The target is a DUF4398 domain-containing protein from Pseudomonadota: MKTRSFFAVLSILGLLASCAQMNLHPMDMTRAIRNAKTSTDHNALARHYENAAREMRAKVQEHKKLLEEYEAHPYYYGKRTQDFKLHCLSLISSYERAAEANMSMADIHRQIARGMQ

The starting design is a 94-residue minibinder: GLMEALQELMAALSELERVLRRRIADPRTSPGDRRMFRSGLLVTVNFKIIVDQGLMQERFGPPGSISEAERRRQEAIARAAIPVARELIRMARQ

Modelled complex:
């Protein structure tokens, strides 16, 4: 297995993801909320945000597993161990914040949908 | 257009995720390879979140919510990412 080749290609994918996000046009959910007209629309938006939060929490768990691996088996990772651990901690924090934000949006839409009944 | 490119990219990223999870779960995968595939999985899931946000903007955003130039840029990024994801799939299957 060519580990360097995999990480090189993976770095390209990660860079493209950053370029997509550096658009500086985060989705304008105010307009999306205005275009959602029915209780069904708002429940669909809520499910979308709930799914996103679930995926972000899954990322938190995967990073926690990587962190445990780095802490348990430093022999396998050598002098790069601390760098890997710091990156995991940073990503865990970011994904936790993103998950909370997505759940907050889901709750808002569930509340709007209930008010339309 | 952008919607089609995002849908195709989401499909490629979902297949990549499935392959990576299979390799991570395989007890024959070495610890070094498992770490590599876990790193790949995290990049993949992060990109899927960005793509899903783009799909939601296309579904629920008003017409003209982004400029045509920005729409073309986003499509170009998505179309560039599709073959990169497919190459990772190929590598992860070996």
């Amino acid at each position: 297995m060519k580990t360097r080749s995999f990480f090189a290609v993976l770095s390209i994918l990660g860079l493209l993801a950053s370029c997509a996000q550096m658009n500086l046009h985060p989705m304008d959910m105010t307009r999306a909320i205005r275009n959602a007209k029915t209780s069904t629309d708002h429940n669909a938006l809520a499910r979308h945000y709930e799914n996103a939060a679930r995926e972000m929490r899954a990322k938190v768990q995967e990073h926690k597993k990587l962190l445990e691996e780095y802490e348990a088996h430093p022999y396998y990772y050598g002098k790069r161990t601390q760098d890997f651990k710091l990156h995991c901690l940073s990503l865990i924090s970011s994904y936790e914040r993103a998950a909370e934000a997505n759940m907050s949006m889901a709750d808002i839409h569930r509340q709007i949908a209930r008010g339309m009944q | 257009g952008l919607m089609e490119a995002l849908q195709e990219l989401m499909a490629a990223l979902s297949e990549l995720e499935r392959v990576l999870r299979r390799r991570i779960a395989d007890p024959r995968t070495s610890p070094g390879d498992r770490r590599m595939f876990r790193s790949g999985l995290l990049v993949t899931v992060n990109f899927k979140i960005i793509v899903d946000q783009g799909l939601m903007q296309e579904r629920f955003g008003p017409p003209g919510s982004i400029s045509e130039a920005e729409r073309r840029r986003q499509e170009a990024i998505a179309r560039a990412a599709i073959p990169v994801a497919r190459e990772l799939i190929r590598m992860a299957r070996q």

Binder helices 2 and 3 initially cradle a hydrophobic target helix, covering its F6, V9, L10, L13, L16 and A20. The far end of helix 2 also reaches target M27, L45 and H48. All structures and binding effects here are computed rather than measured, and may be mistaken. Each variant is built on the baseline, the best design so far.

## A81I

Carrying A81I, the binder is predicted to bind far more weakly than the starting design. A81, on helix 3, only grazes target L13 and L16, and the variant cannot be placed reliably. There may be no room for a branched side chain.

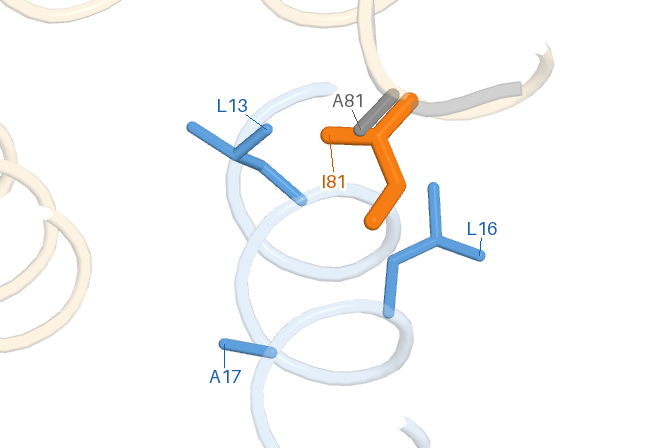
A81I on the earlier pose, with the old side chain gray, the new one orange and target L13, L16 and A17 blue. Here and below, any dashes link polar atoms that lie close in one sampled model; a bond that most other predictions lack is treated as absent in the text.

## L13E

The predicted outcome for L13E, relative to the baseline, is a wash. This helix 1 leucine rests against the target's own L13, which glutamate only brushes. The contact appears peripheral, and leucine stays.

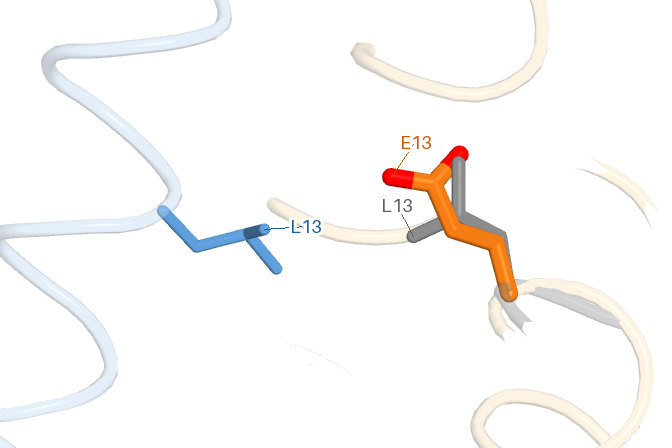
Binder L13E beside target L13, on the new pose.

## G40Y

The G40Y variant is expected to bind much worse. G40, on helix 2, lies just within reach of target F6 and L10, and tyrosine leaves no dependable binding mode. Glycine probably permits a close approach that a ring blocks.

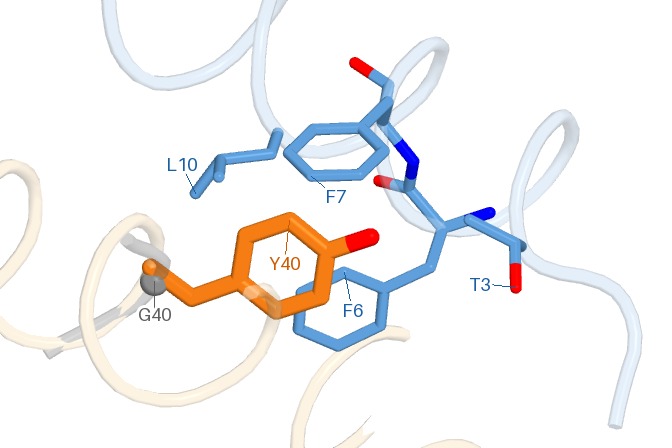
G40Y on the earlier pose, with target T3, F6, F7 and L10.

## R38N and L88P

With R38N and L88P, the modelled interaction is far weaker than the baseline's. Binder R38 sits near the like-charged target K65, while binder L88 nestles among target F6, V9, L10 and L13. The new placement is uncertain. Proline could both remove packing and distort helix 3, though its effect is not isolated.

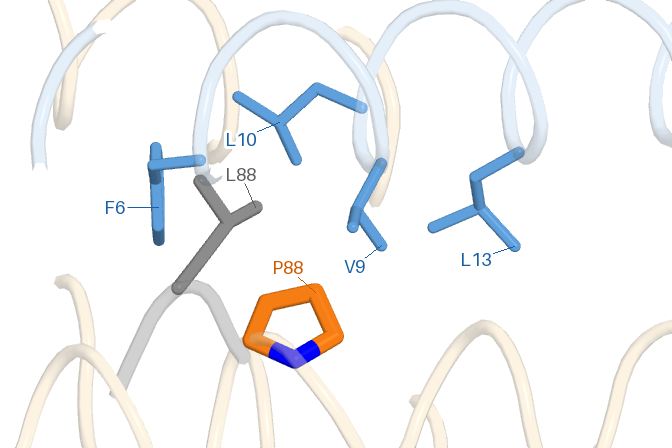
L88P with target F6, V9, L10 and L13.

## A80M and A81I

The computed result for A80M with A81I is a large loss. Both alanines face target L16, and the variant finds no convincing fit. A81I alone is similarly costly, so little can be concluded about methionine.

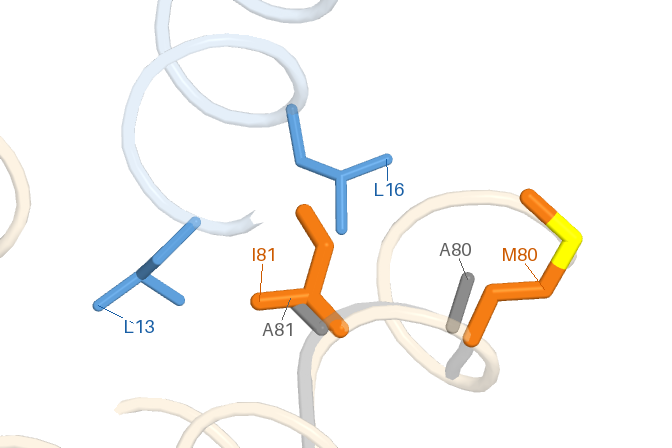
A80M and A81I on the earlier pose, with target L13 and L16.

## S65M and L88E

The S65M, L88E variant is predicted to bind much worse. Binder S65 is a loop residue without a lasting target contact, whereas L88 fills a hydrophobic patch. No reliable complex emerges, plausibly because burying glutamate there is costly.

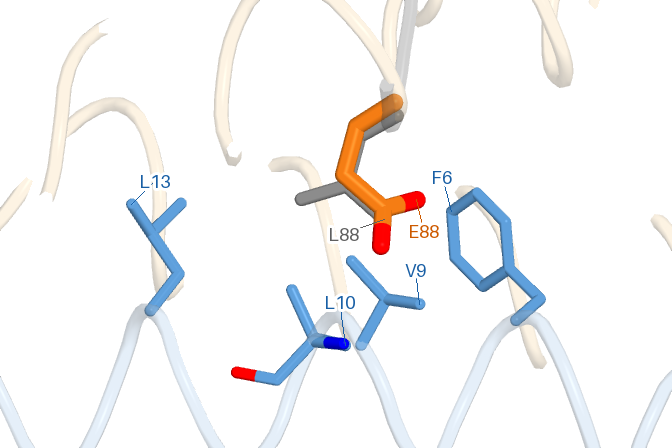
L88E on the earlier pose, with target F6, V9, L10 and L13.

## L13I and V43F

Carrying L13I and V43F, the binder has a weaker predicted interaction than the baseline. Binder L13 meets target L13, and binder V43 lies against target L10 and L13. Phenylalanine may crowd this surface, but the new arrangement is uncertain and either mutation could be responsible.

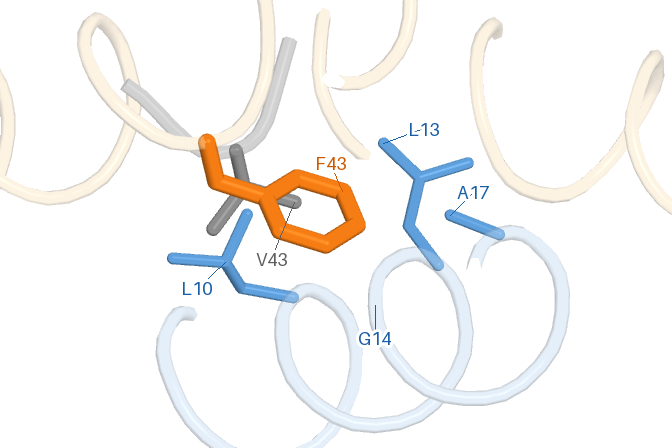
V43F on the earlier pose, with target L10, L13, G14 and A17.

## S39E and M56D

The predicted outcome for S39E with M56D, both on helix 2, is a gain. Binder position 39 keeps its contact with target F7. The binder shifts, and position 56 trades packing against target M27 and H48 for a hydrogen bond to target S94 and a salt bridge with R97. This polar pairing may favor the new position, though neither mutation is tested alone. Both enter the baseline.

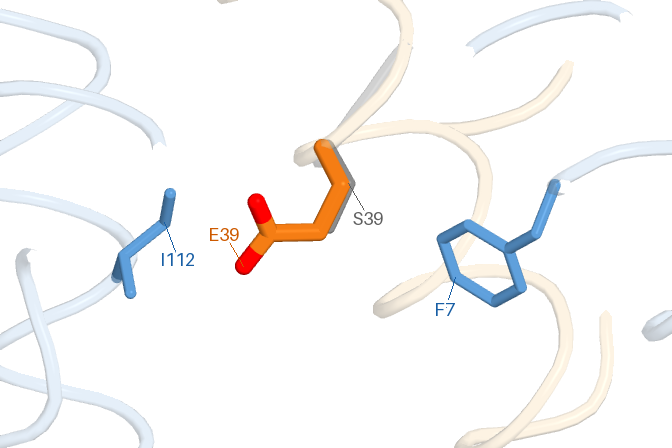
S39E on the new pose, with target F7 and I112.

## G54M and M91Q

The G54M, M91Q variant is expected to bind about as well as the baseline. Binder M54 reaches target A20 and L24, where glycine had no regular partner. Binder Q91 gives up target V9 but hydrogen-bonds to S5 and the F6 backbone. The changes may offset each other, and neither is kept.

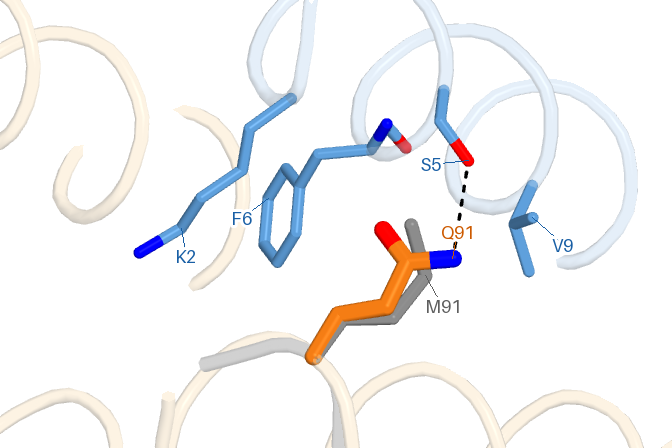
M91Q with target K2, S5, F6 and V9.

## V45L

With V45L, the modelled interaction is stronger than the baseline's. Both side chains meet target M105 from helix 2, but leucine reaches farther and suits a helix better, which may improve the fit. Elsewhere, binder E39 gains a salt bridge with target R34, and binder N46 a hydrogen bond to target Y49. V45L is carried forward.

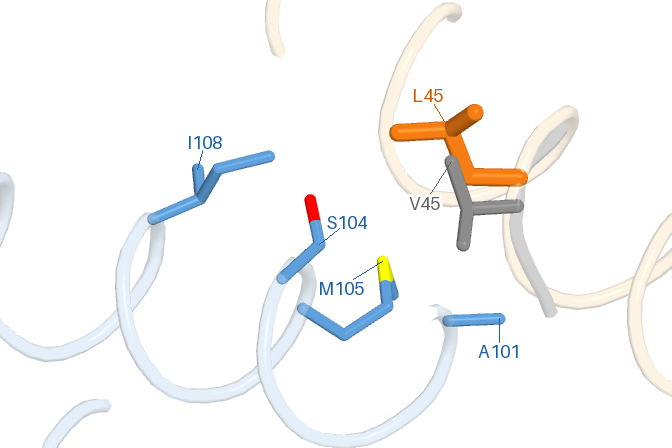
V45L with target A101, S104, M105 and I108.

## E8Q and L42T

The computed result for E8Q with L42T is a loss. Binder position 8 has no steady contact either way. Binder L42 lies against target I33, M105, I108 and H109, whereas threonine meets target Y49 in a shifted complex lacking the salt bridge to R34. The smaller, polar side chain is the likelier cause.

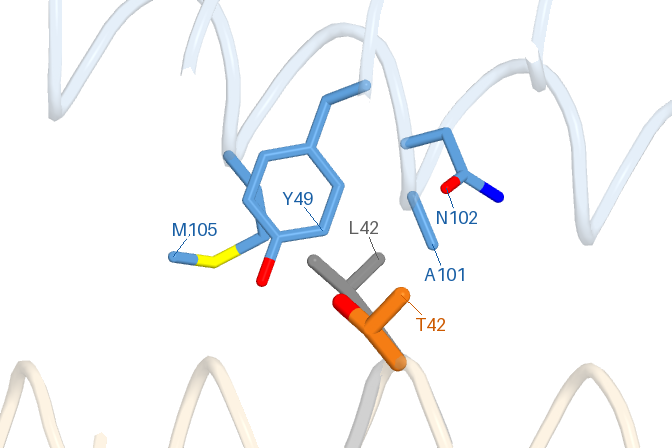
L42T on the new pose, with target Y49, A101, N102 and M105.

## M36E and N46R

The M36E, N46R variant is predicted to bind far better. On helix 2, position 36 retains target T3 and F6 but loses F7. Position 46 exchanges target I33 and Y49 for glancing contacts that include A17, Q21 and M105. Elsewhere, binder R21 gains a hydrogen bond to target S104, and binder R35 and R38 pick up target I112 and I108, respectively. The mutated residues' own contacts do not explain so large a gain. Both join the baseline.

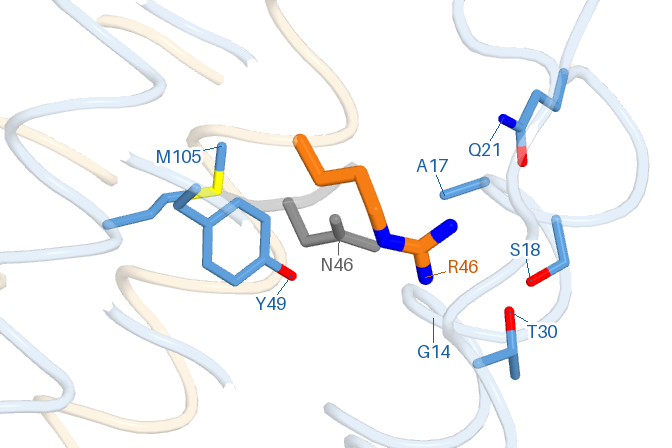
N46R with target G14, A17, S18, Q21, T30, Y49 and M105.

## R38L and L42A

Carrying R38L and L42A, the binder is predicted to hold the target far more weakly. Binder L38 retains target I108 and I112 but loses arginine's hydrogen bond to Q111. Alanine at 42 replaces leucine's packing against target M105, I108 and H109 with faint contacts, probably leaving a gap.

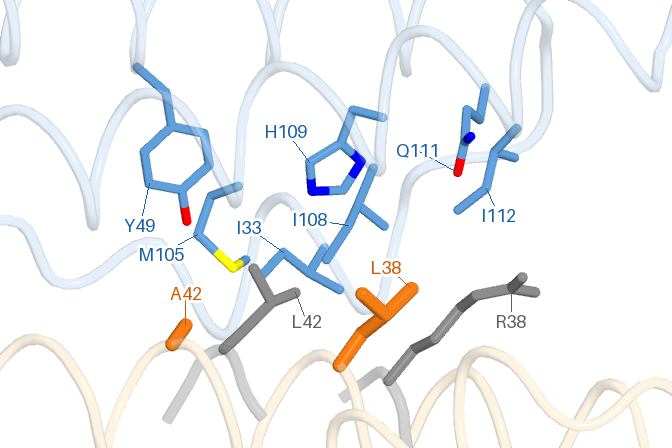
R38L and L42A with target M105, I108, H109, Q111 and I112.

## F47M and F60Q

The modelled outcome for F47M with F60Q is a large loss. Binder F47 spans target L13, L16 and A17, of which methionine keeps only A17. Binder F60 covers target L86, H87 and S90, while glutamine finds no stable partner. Losing these broad aromatic surfaces likely loosens helix 2.

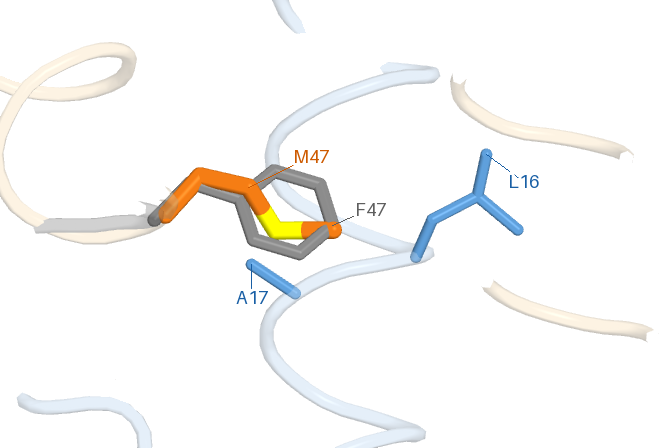
F47M on the new pose, with target L16 and A17.

## R38L and F60Q

The R38L, F60Q variant is expected to bind worse. Binder L38 preserves the packing but not the hydrogen bond to target Q111, and binder Q60 merely skims target H87 and S90. The loss is milder than in the previous two variants, suggesting that L42A and F47M carry costs of their own.

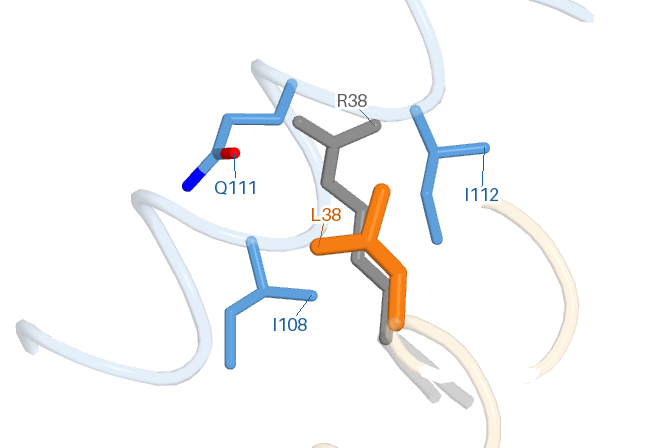
R38L with target I108, Q111 and I112.

## Q74K and L88V

With Q74K and L88V, the predicted interaction roughly matches the baseline's. Binder position 74 loses marginal contact with target C19 and A20. Binder V88 holds target F6 and V9 but releases L10 and L13, so a smaller hydrophobic residue seems sufficient. Neither mutation is retained.

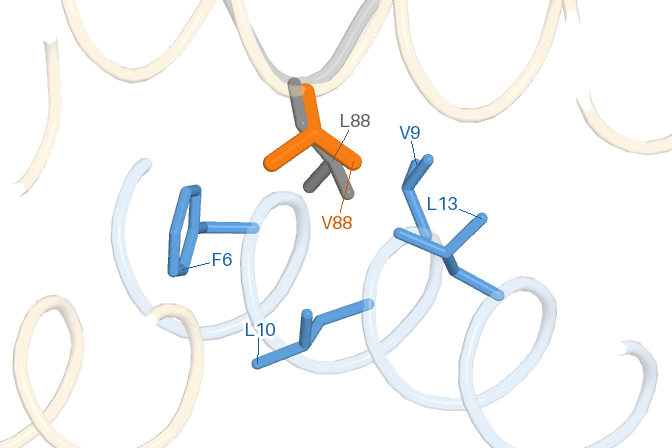
L88V with target F6, V9, L10 and L13.

## V84L

The computed result for V84L is essentially no change. Leucine adds target V9 to valine's contacts with I12 and L13, but its helix 3 neighbors A80, L88 and M91 lose some packing. The extra bulk appears only to redistribute contact, and valine stays.

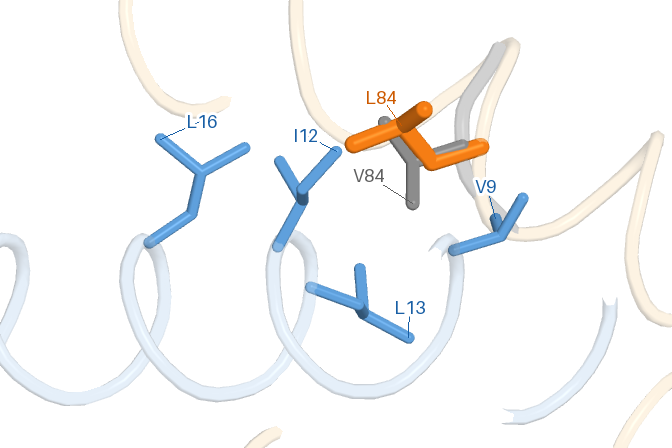
V84L with target V9, I12, L13 and L16.

## What the target wants

The best design carries M36E, S39E, V45L, N46R and M56D, and is predicted to bind far better than the start: GLMEALQELMAALSELERVLRRRIADPRTSPGDRREFREGLLVTLRFKIIVDQGLDQERFGPPGSISEAERRRQEAIARAAIPVARELIRMARQ

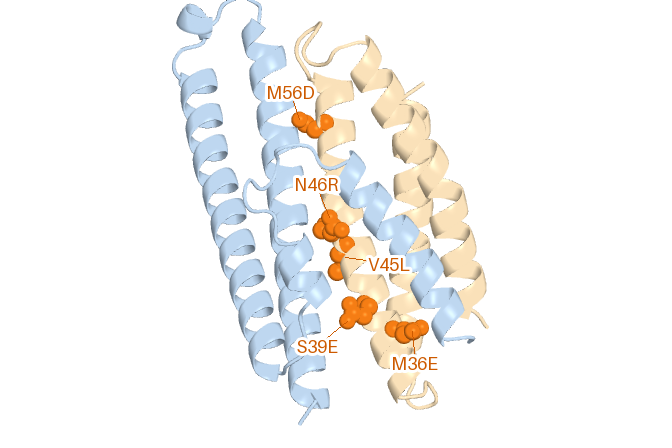
The final complex, with the target pale blue, the binder pale orange and the mutated side chains as orange spheres.

The predictions favor a binder that engages two target surfaces. Hydrophobic binder residues V43, F47, I77, V84 and L88 cover the target helix from F6 to A20. Against the target stretch from L86 to I112, the favored binder side chains are leucines at 42 and 45, phenylalanine at 60 and arginine at 38. The polar pairs E39 with D56 and E36 with R46 are also favored, although individual contributions are unresolved. In the confidently modelled final complex, binder D56 hydrogen-bonds to target H87, and binder D52 forms a salt bridge with target R97.

The predictions argue for keeping binder positions 40 and 81 small, while tolerating leucine at 84 and valine at 88. Less directly, the paired mutations argue against proline or glutamate at 88, a bulky ring at 43, a small side chain at 42, and removing the aromatic rings at 47 and 60.